# Designing a minibinder against a Streptomyces anti-sigma-factor antagonist

The target was an anti-sigma-factor antagonist from Streptomyces sp. 1114.5, or possibly one domain of it, and the binder was a 79-residue helical minibinder. All structures and binding outcomes here are predictions, with no experimental measurement behind them.

Target sequence: MKDEDLFRTRTMVSQDTASLSLEGELDIATAPLLLTAVGRSVRDHPQHLDLDVAALGFCDAAGVRALLQARRVCRAHGTEFRLTGVRPRFHRILAMLRVADLLAGQASPHGIPRAAVSPEPL

Starting binder: SRREEEFKEIKDVFAKYFRYLLENGLDEELNRKFNKLLDILDEMEDEDPESEEFDELLEEAYDAMERFAAKLEEYLAEE

The predicted pose of the binder on its target:
Amino acid sequence: MKDEDLFRTRTMVSQDTASLSLEGELDIATAPLLLTAVGRSVRDHPQHLDLDVAALGFCDAAGVRALLQARRVCRAHGTEFRLTGVRPRFHRILAMLRVADLLAGQASPHGIPRAAVSPEPL
Amino acid sequence: SRREEEFKEIKDVFAKYFRYLLENGLDEELNRKFNKLLDILDEMEDEDPESEEFDELLEEAYDAMERFAAKLEEYLAEE
């Protein structure tokens, strides 16, 4: 069975957003397919990449590593990475791996400078 | 409880192992062993910590962690 039969992406591109909907299994064998699709989707530097995992039937540790790599590719292109469609078991796996910050695409802590007026609490 | 504390400690070590894999990569065998541990820990999240089933899973988790650690040490020794 070929890796393309186990993992598919659907791409939609709008003005400022690229969207990828993932289906099938994301693991060590299919991770390269994800990263190829992400690379294509951020080539023109969209403001956002939405990665929808609602139809993803399986994701293991290598799959989560690939999601982190996808976010790194997005950052290199100035693109905000957003993960959507996360079902409860997948959320729990991300929490156990201590990478639940993947879920906070818009609210992720970023290097907002602390205000010079009040850098420390009393 | 002692069982909940052990589970938390295993999850902490598990997360450290994942951080190491992020930095150093993994192959099919290391991935398979790590995922075995992940599956056990995930199943434990749905079990009553006071149950016999939880105790059995906890022992399985220690065994899986030891096997993963032994394999990881082999990779480190090759460097």

The starting design met the target with its first two helices and the loop between them. On helix 1, F18 lay against the target's A61, V64, L68, L97 and V99, while A15 and D12 met target R98. On helix 2, N31 and N35 hydrogen-bonded to target D60, L38 touched target I93, and D42 and D46 formed salt bridges with target R92.

All mutations were in the binder. Each design was compared with its parent, the best design up to that point.

## 1. Positions 28 and 35

Mutating E to L at position 28 and N to W at position 35 reduced predicted binding. Residue 28 only grazed target I28 in either form. N35 had hydrogen-bonded to target D60 and the A61 backbone, whereas tryptophan merely rested on C59, D60, A61 and I93. The added surface may not have repaid those lost bonds.

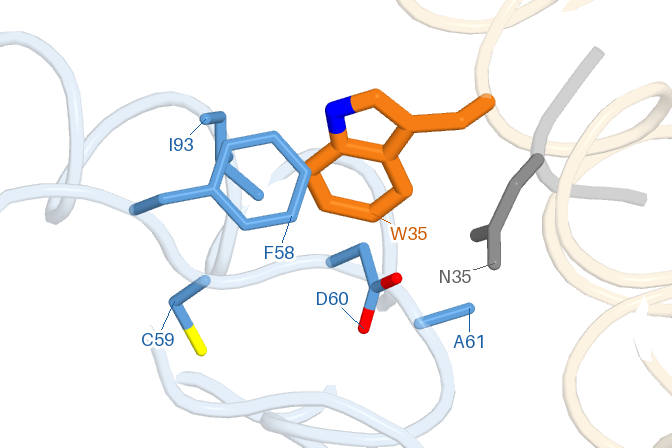
N to W at position 35 near target C59, D60, A61 and I93, with the old side chain gray, the new one orange and target residues blue. These views use one predicted model apiece and draw its polar contacts as dashes; the text counts only contacts that most of the models share.

## 2. Positions 34 and 42

F to Q at position 34, with D to N at position 42, gave a large predicted loss. Glutamine kept the phenylalanine's contact with target A61 but not L97. Asparagine replaced salt bridges to target R89 and R92 with a hydrogen bond to R92. Both nonpolar packing and charge pairing were given up, and either could have mattered.

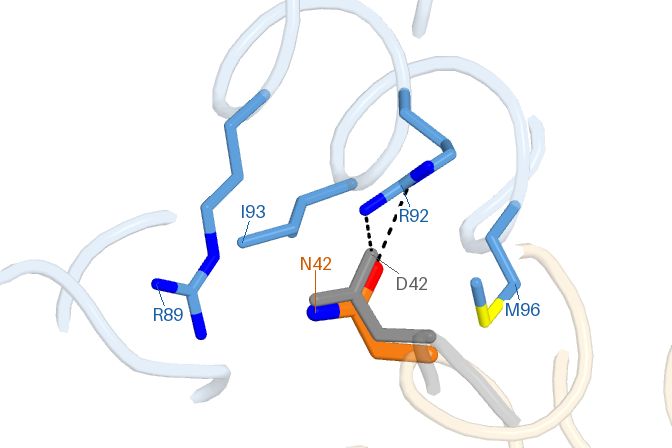
D to N at position 42, with target R89, R92, I93 and M96.

## 3. Positions 15 and 42

With A to Y at position 15 and D to E at position 42, predicted binding fell sharply. Tyrosine reached target L97 as well as R98, and the longer acid paired with R89 but lost R92. Binder K11 and F18 also lost touch with target M96 and L68, respectively, suggesting that the bulky ring unseated helix 1.

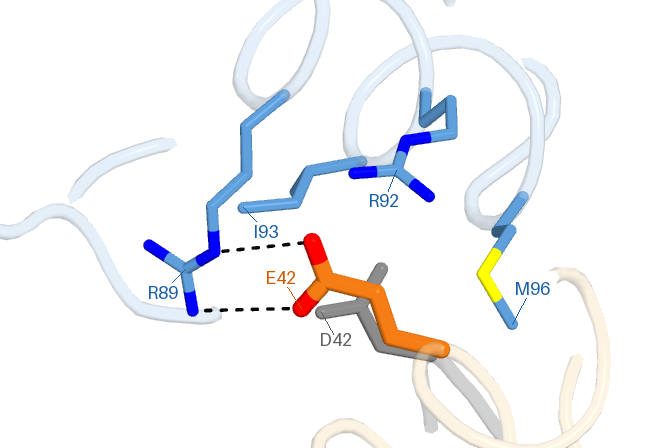
D to E at position 42 beside target R89 and R92.

## 4. Positions 18 and 45

Changing F to V at position 18 and E to S at position 45 brought a large predicted loss. Of the broad nonpolar patch that F18 had covered, valine reached only target L97, probably leaving the rest poorly filled. Serine also gave up most of the glutamate's contact with target R92.

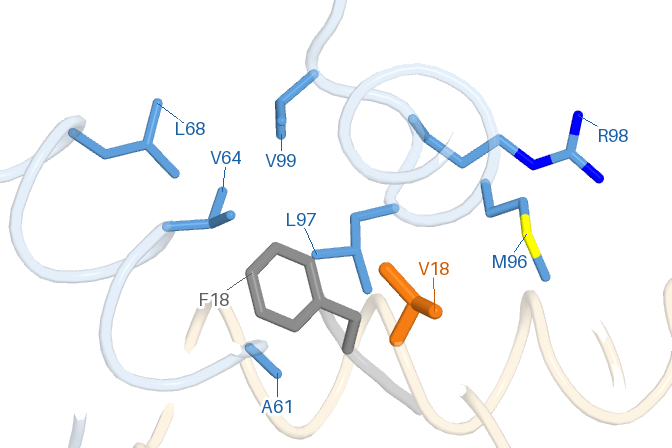
F to V at position 18 among target A61, V64, L68, L97 and V99.

## 5. Positions 38 and 45

L to F at position 38 and E to R at position 45 greatly reduced predicted binding. Phenylalanine kept target I93 and added M96. The arginine, however, placed a positive charge beside target R92, and binder D46 lost its salt bridge there. Repulsion was a plausible cause, though the larger ring may have contributed.

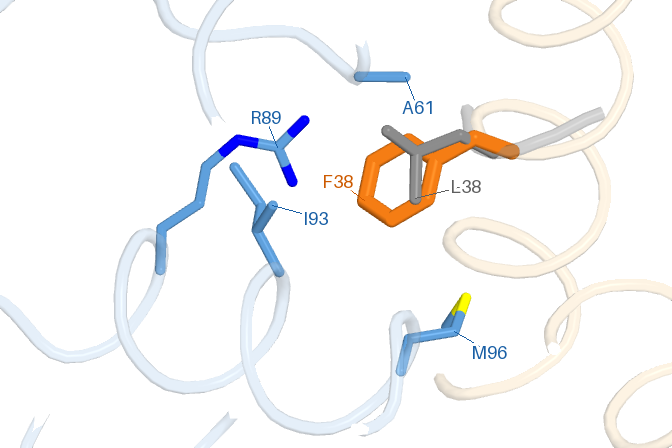
L to F at position 38, with target A61, R89, I93 and M96.

## 6. Positions 15 and 19

A large predicted loss followed A to T at position 15 and R to H at position 19. Threonine added contact with target L97 and a hydrogen bond to the M96 backbone. Histidine bonded to the backbone of L97 as well as R98, the arginine's former partner. Yet binder F18 slipped off target L68, so the new bonds may have come at the expense of fit.

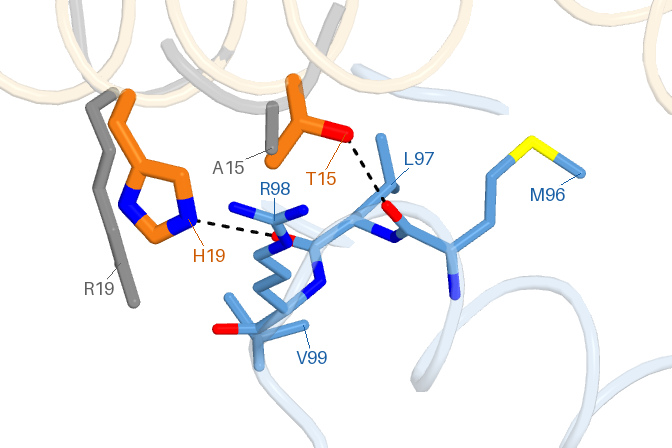
A to T at position 15 and R to H at position 19, along target M96 to V99.

## 7. Positions 15 and 38

A to P at position 15, together with L to K at position 38, reduced predicted binding severely. Proline touched target L97 in addition to R98, and lysine stayed on I93, but the binder shifted and its K11 left target M96. Proline can distort a helix, and lysine brought charge to a nonpolar contact; either might explain the movement.

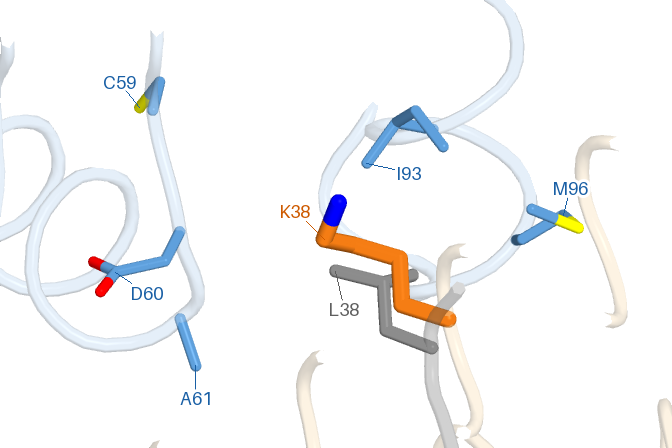
L to K at position 38 near target A61, I93 and M96.

## 8. Positions 22 and 26

L to V at position 22 and L to M at position 26 improved predicted binding. Valine kept target L68 and traded packing on R65 for a backbone hydrogen bond, while methionine stayed on A62. Binder F18 now reached target R65, although N31 lost its bond to target D60. The smaller valine perhaps let helix 1 settle closer. This design became the parent.

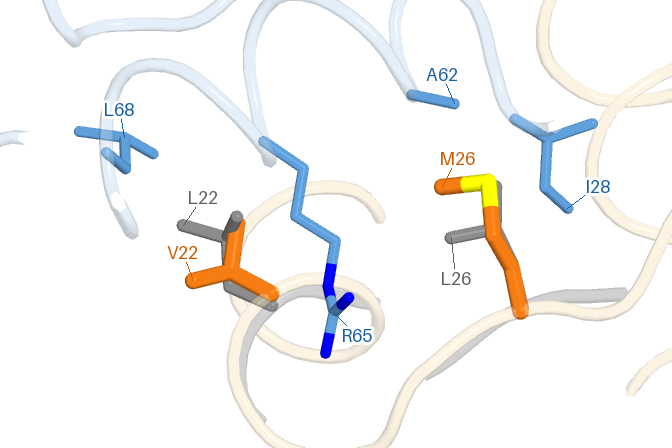
L to V at position 22 and L to M at position 26, with target I28, A62, R65 and L68.

## 9. Positions 18 and 35

Combining F to V at position 18 with N to G at position 35 caused a large predicted loss. No reliable bound arrangement emerged, so the new contacts could not be read. The mutations removed both the ring covering the target's nonpolar patch and the amide bonding to its D60 and A61.

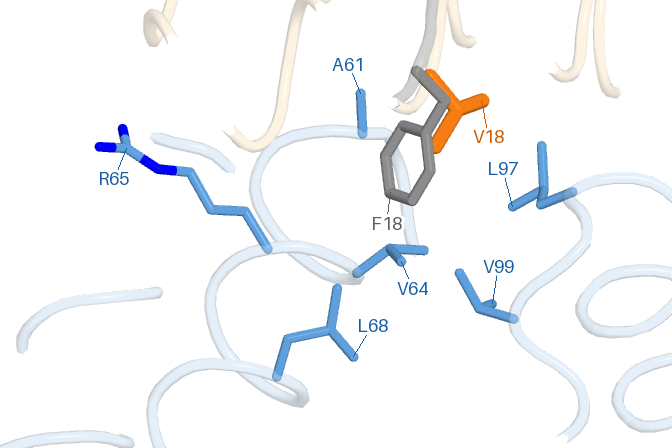
F to V at position 18, with target V64, R65, L68 and L97.

## 10. Positions 15 and 31

Predicted binding was reduced by A to L at position 15 and N to D at position 31. Leucine added target L97 to the R98 contact, but binder D12 lost its salt bridge to R98 and K11 left target M96, consistent with crowding. Aspartate still touched target I28, while bringing a probably unfavorable negative charge near D60.

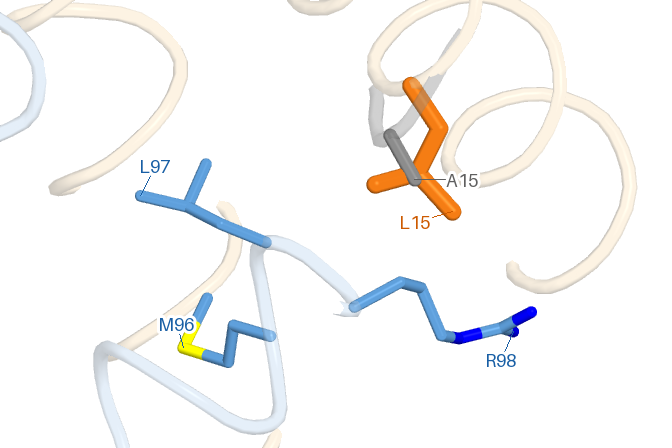
A to L at position 15 beside target M96, L97 and R98.

## 11. Positions 15 and 26

A to Q at position 15 and M to V at position 26 produced a large predicted loss. Glutamine hydrogen-bonded to the target backbone at L97 and R98, but binder F18 swapped target R65 and L68 for L94 and L102. Again, replacing A15 seemed to disturb helix 1. The shorter valine also lost target A62 and only brushed I28.

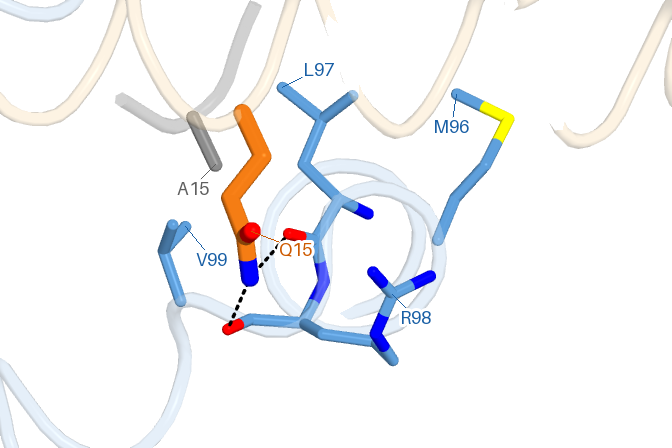
A to Q at position 15 along target M96 to V99.

## 12. Positions 28 and 42

E to Y at position 28 and D to L at position 42 yielded a predicted gain. Tyrosine lay on target I28, as glutamate had. Leucine gave up the salt bridges to target R89 and R92 but nestled against R92, I93 and M96. Binder L38 and L41 joined it on M96, and binder E45 paired with R92. Nonpolar packing apparently made up for the lost charge. This design became the parent.

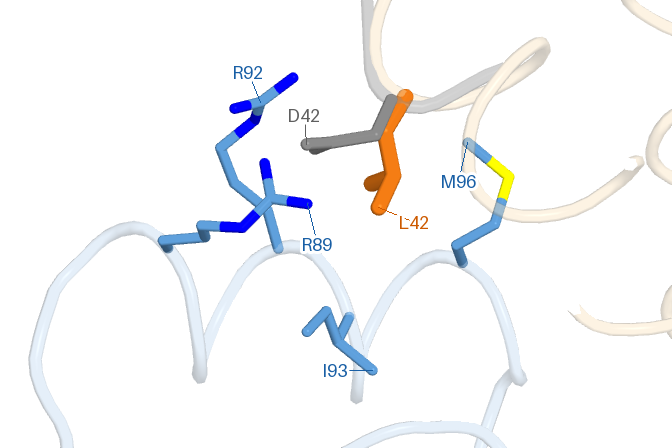
D to L at position 42 among target R89, R92, I93 and M96.

## 13. Positions 18 and 46

With F to V at position 18 and D to E at position 46, predicted binding dropped steeply. Glutamate preserved the salt bridge to target R92, whereas valine again retained only L97. The missing ring was therefore the likelier cause.

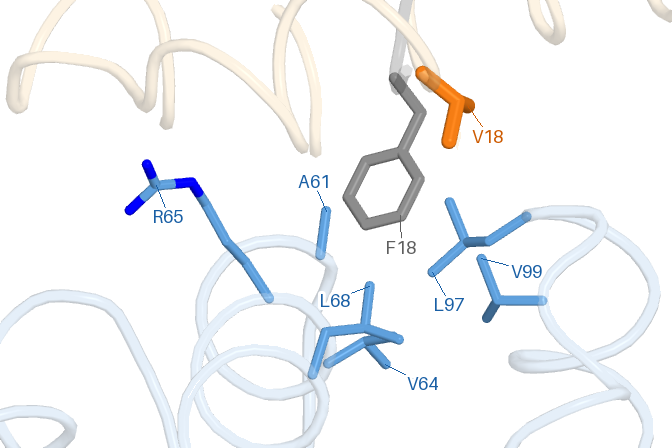
F to V at position 18 facing target A61, V64, L68, L97 and V99.

## 14. Positions 28 and 67

Y to P at position 28 and R to K at position 67 left predicted binding about unchanged. Proline scarcely reached target I28, and residue 67, on helix 3, had no lasting target contact either way. This suggested that the tyrosine was dispensable. The parent was kept.

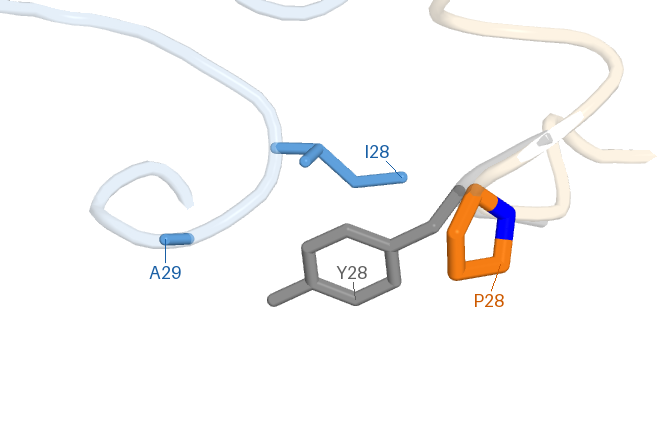
Y to P at position 28 near target I28 and A29.

## 15. Positions 28 and 45

Y to F at position 28 and E to M at position 45 made little difference to predicted binding. The ring still lay on target I28. Methionine kept M96 but lost the salt bridge to R92, perhaps tolerably because binder D46 still supplied one. The parent stayed.

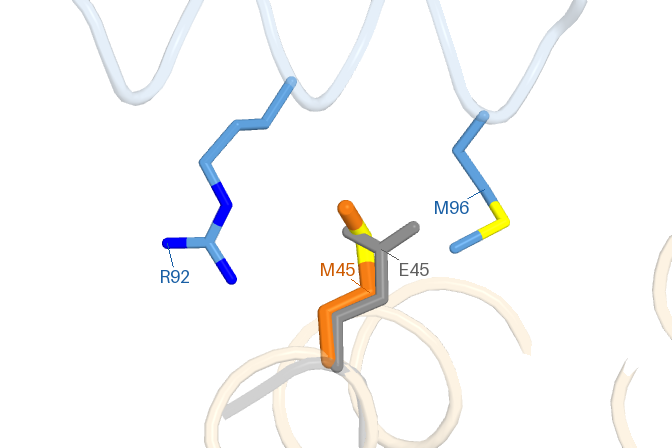
E to M at position 45 beside target R92 and M96.

## 16. Positions 11 and 69

After K to I at position 11 and A to V at position 69, predicted binding was essentially unchanged. Isoleucine touched target M96 as lysine had, so the charge seemed unnecessary. Residue 69, on helix 3, made no persistent target contact before or after. The parent was retained.

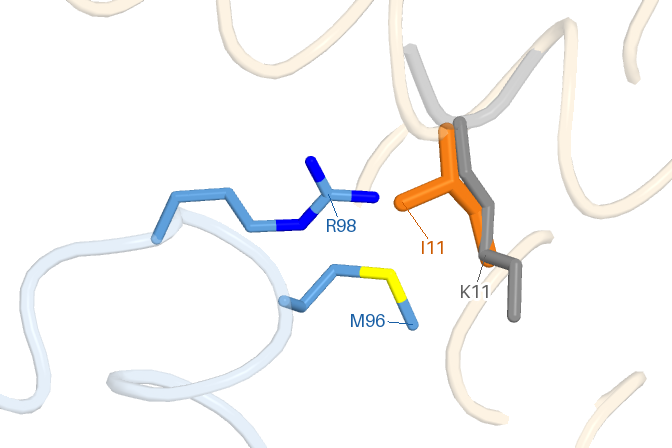
K to I at position 11 near target M96 and R98.

## The best design

Design 12 was best overall, with a confidently modelled interface and improved predicted binding over the start. It carried L to V at position 22, L to M at 26, E to Y at 28 and D to L at 42.

Final binder: SRREEEFKEIKDVFAKYFRYLVENGMDYELNRKFNKLLDILLEMEDEDPESEEFDELLEEAYDAMERFAAKLEEYLAEE

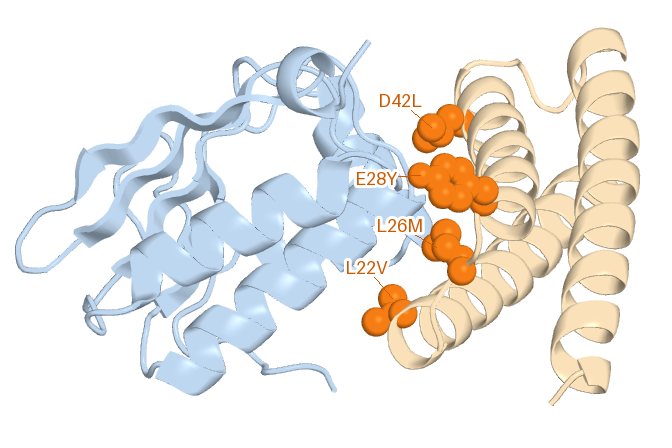
The final complex, with the target pale blue, the binder pale orange and side chains differing from the start as orange spheres.

## What this target wants

Because mutations came in pairs, each position's role was inferred. The predictions favored a nonpolar core: phenylalanine at binder position 18 over target V64, L68, L97 and V99, F34 against target A61 and L97, and leucines at 38, 41 and 42 around target M96. They also favored keeping alanine at 15, asparagine at 35 for target D60, and V22 with M26 near target R65 and A62. Binder acids such as D12 and D46 complemented the target's flanking arginines, while positions 11 and 28 appeared tolerant.

The predictions argued against shrinking F18, enlarging A15, putting lysine or phenylalanine at 38, and placing like charges beside target D60 or R92. Extra contacts were of little help when the existing fit was disturbed.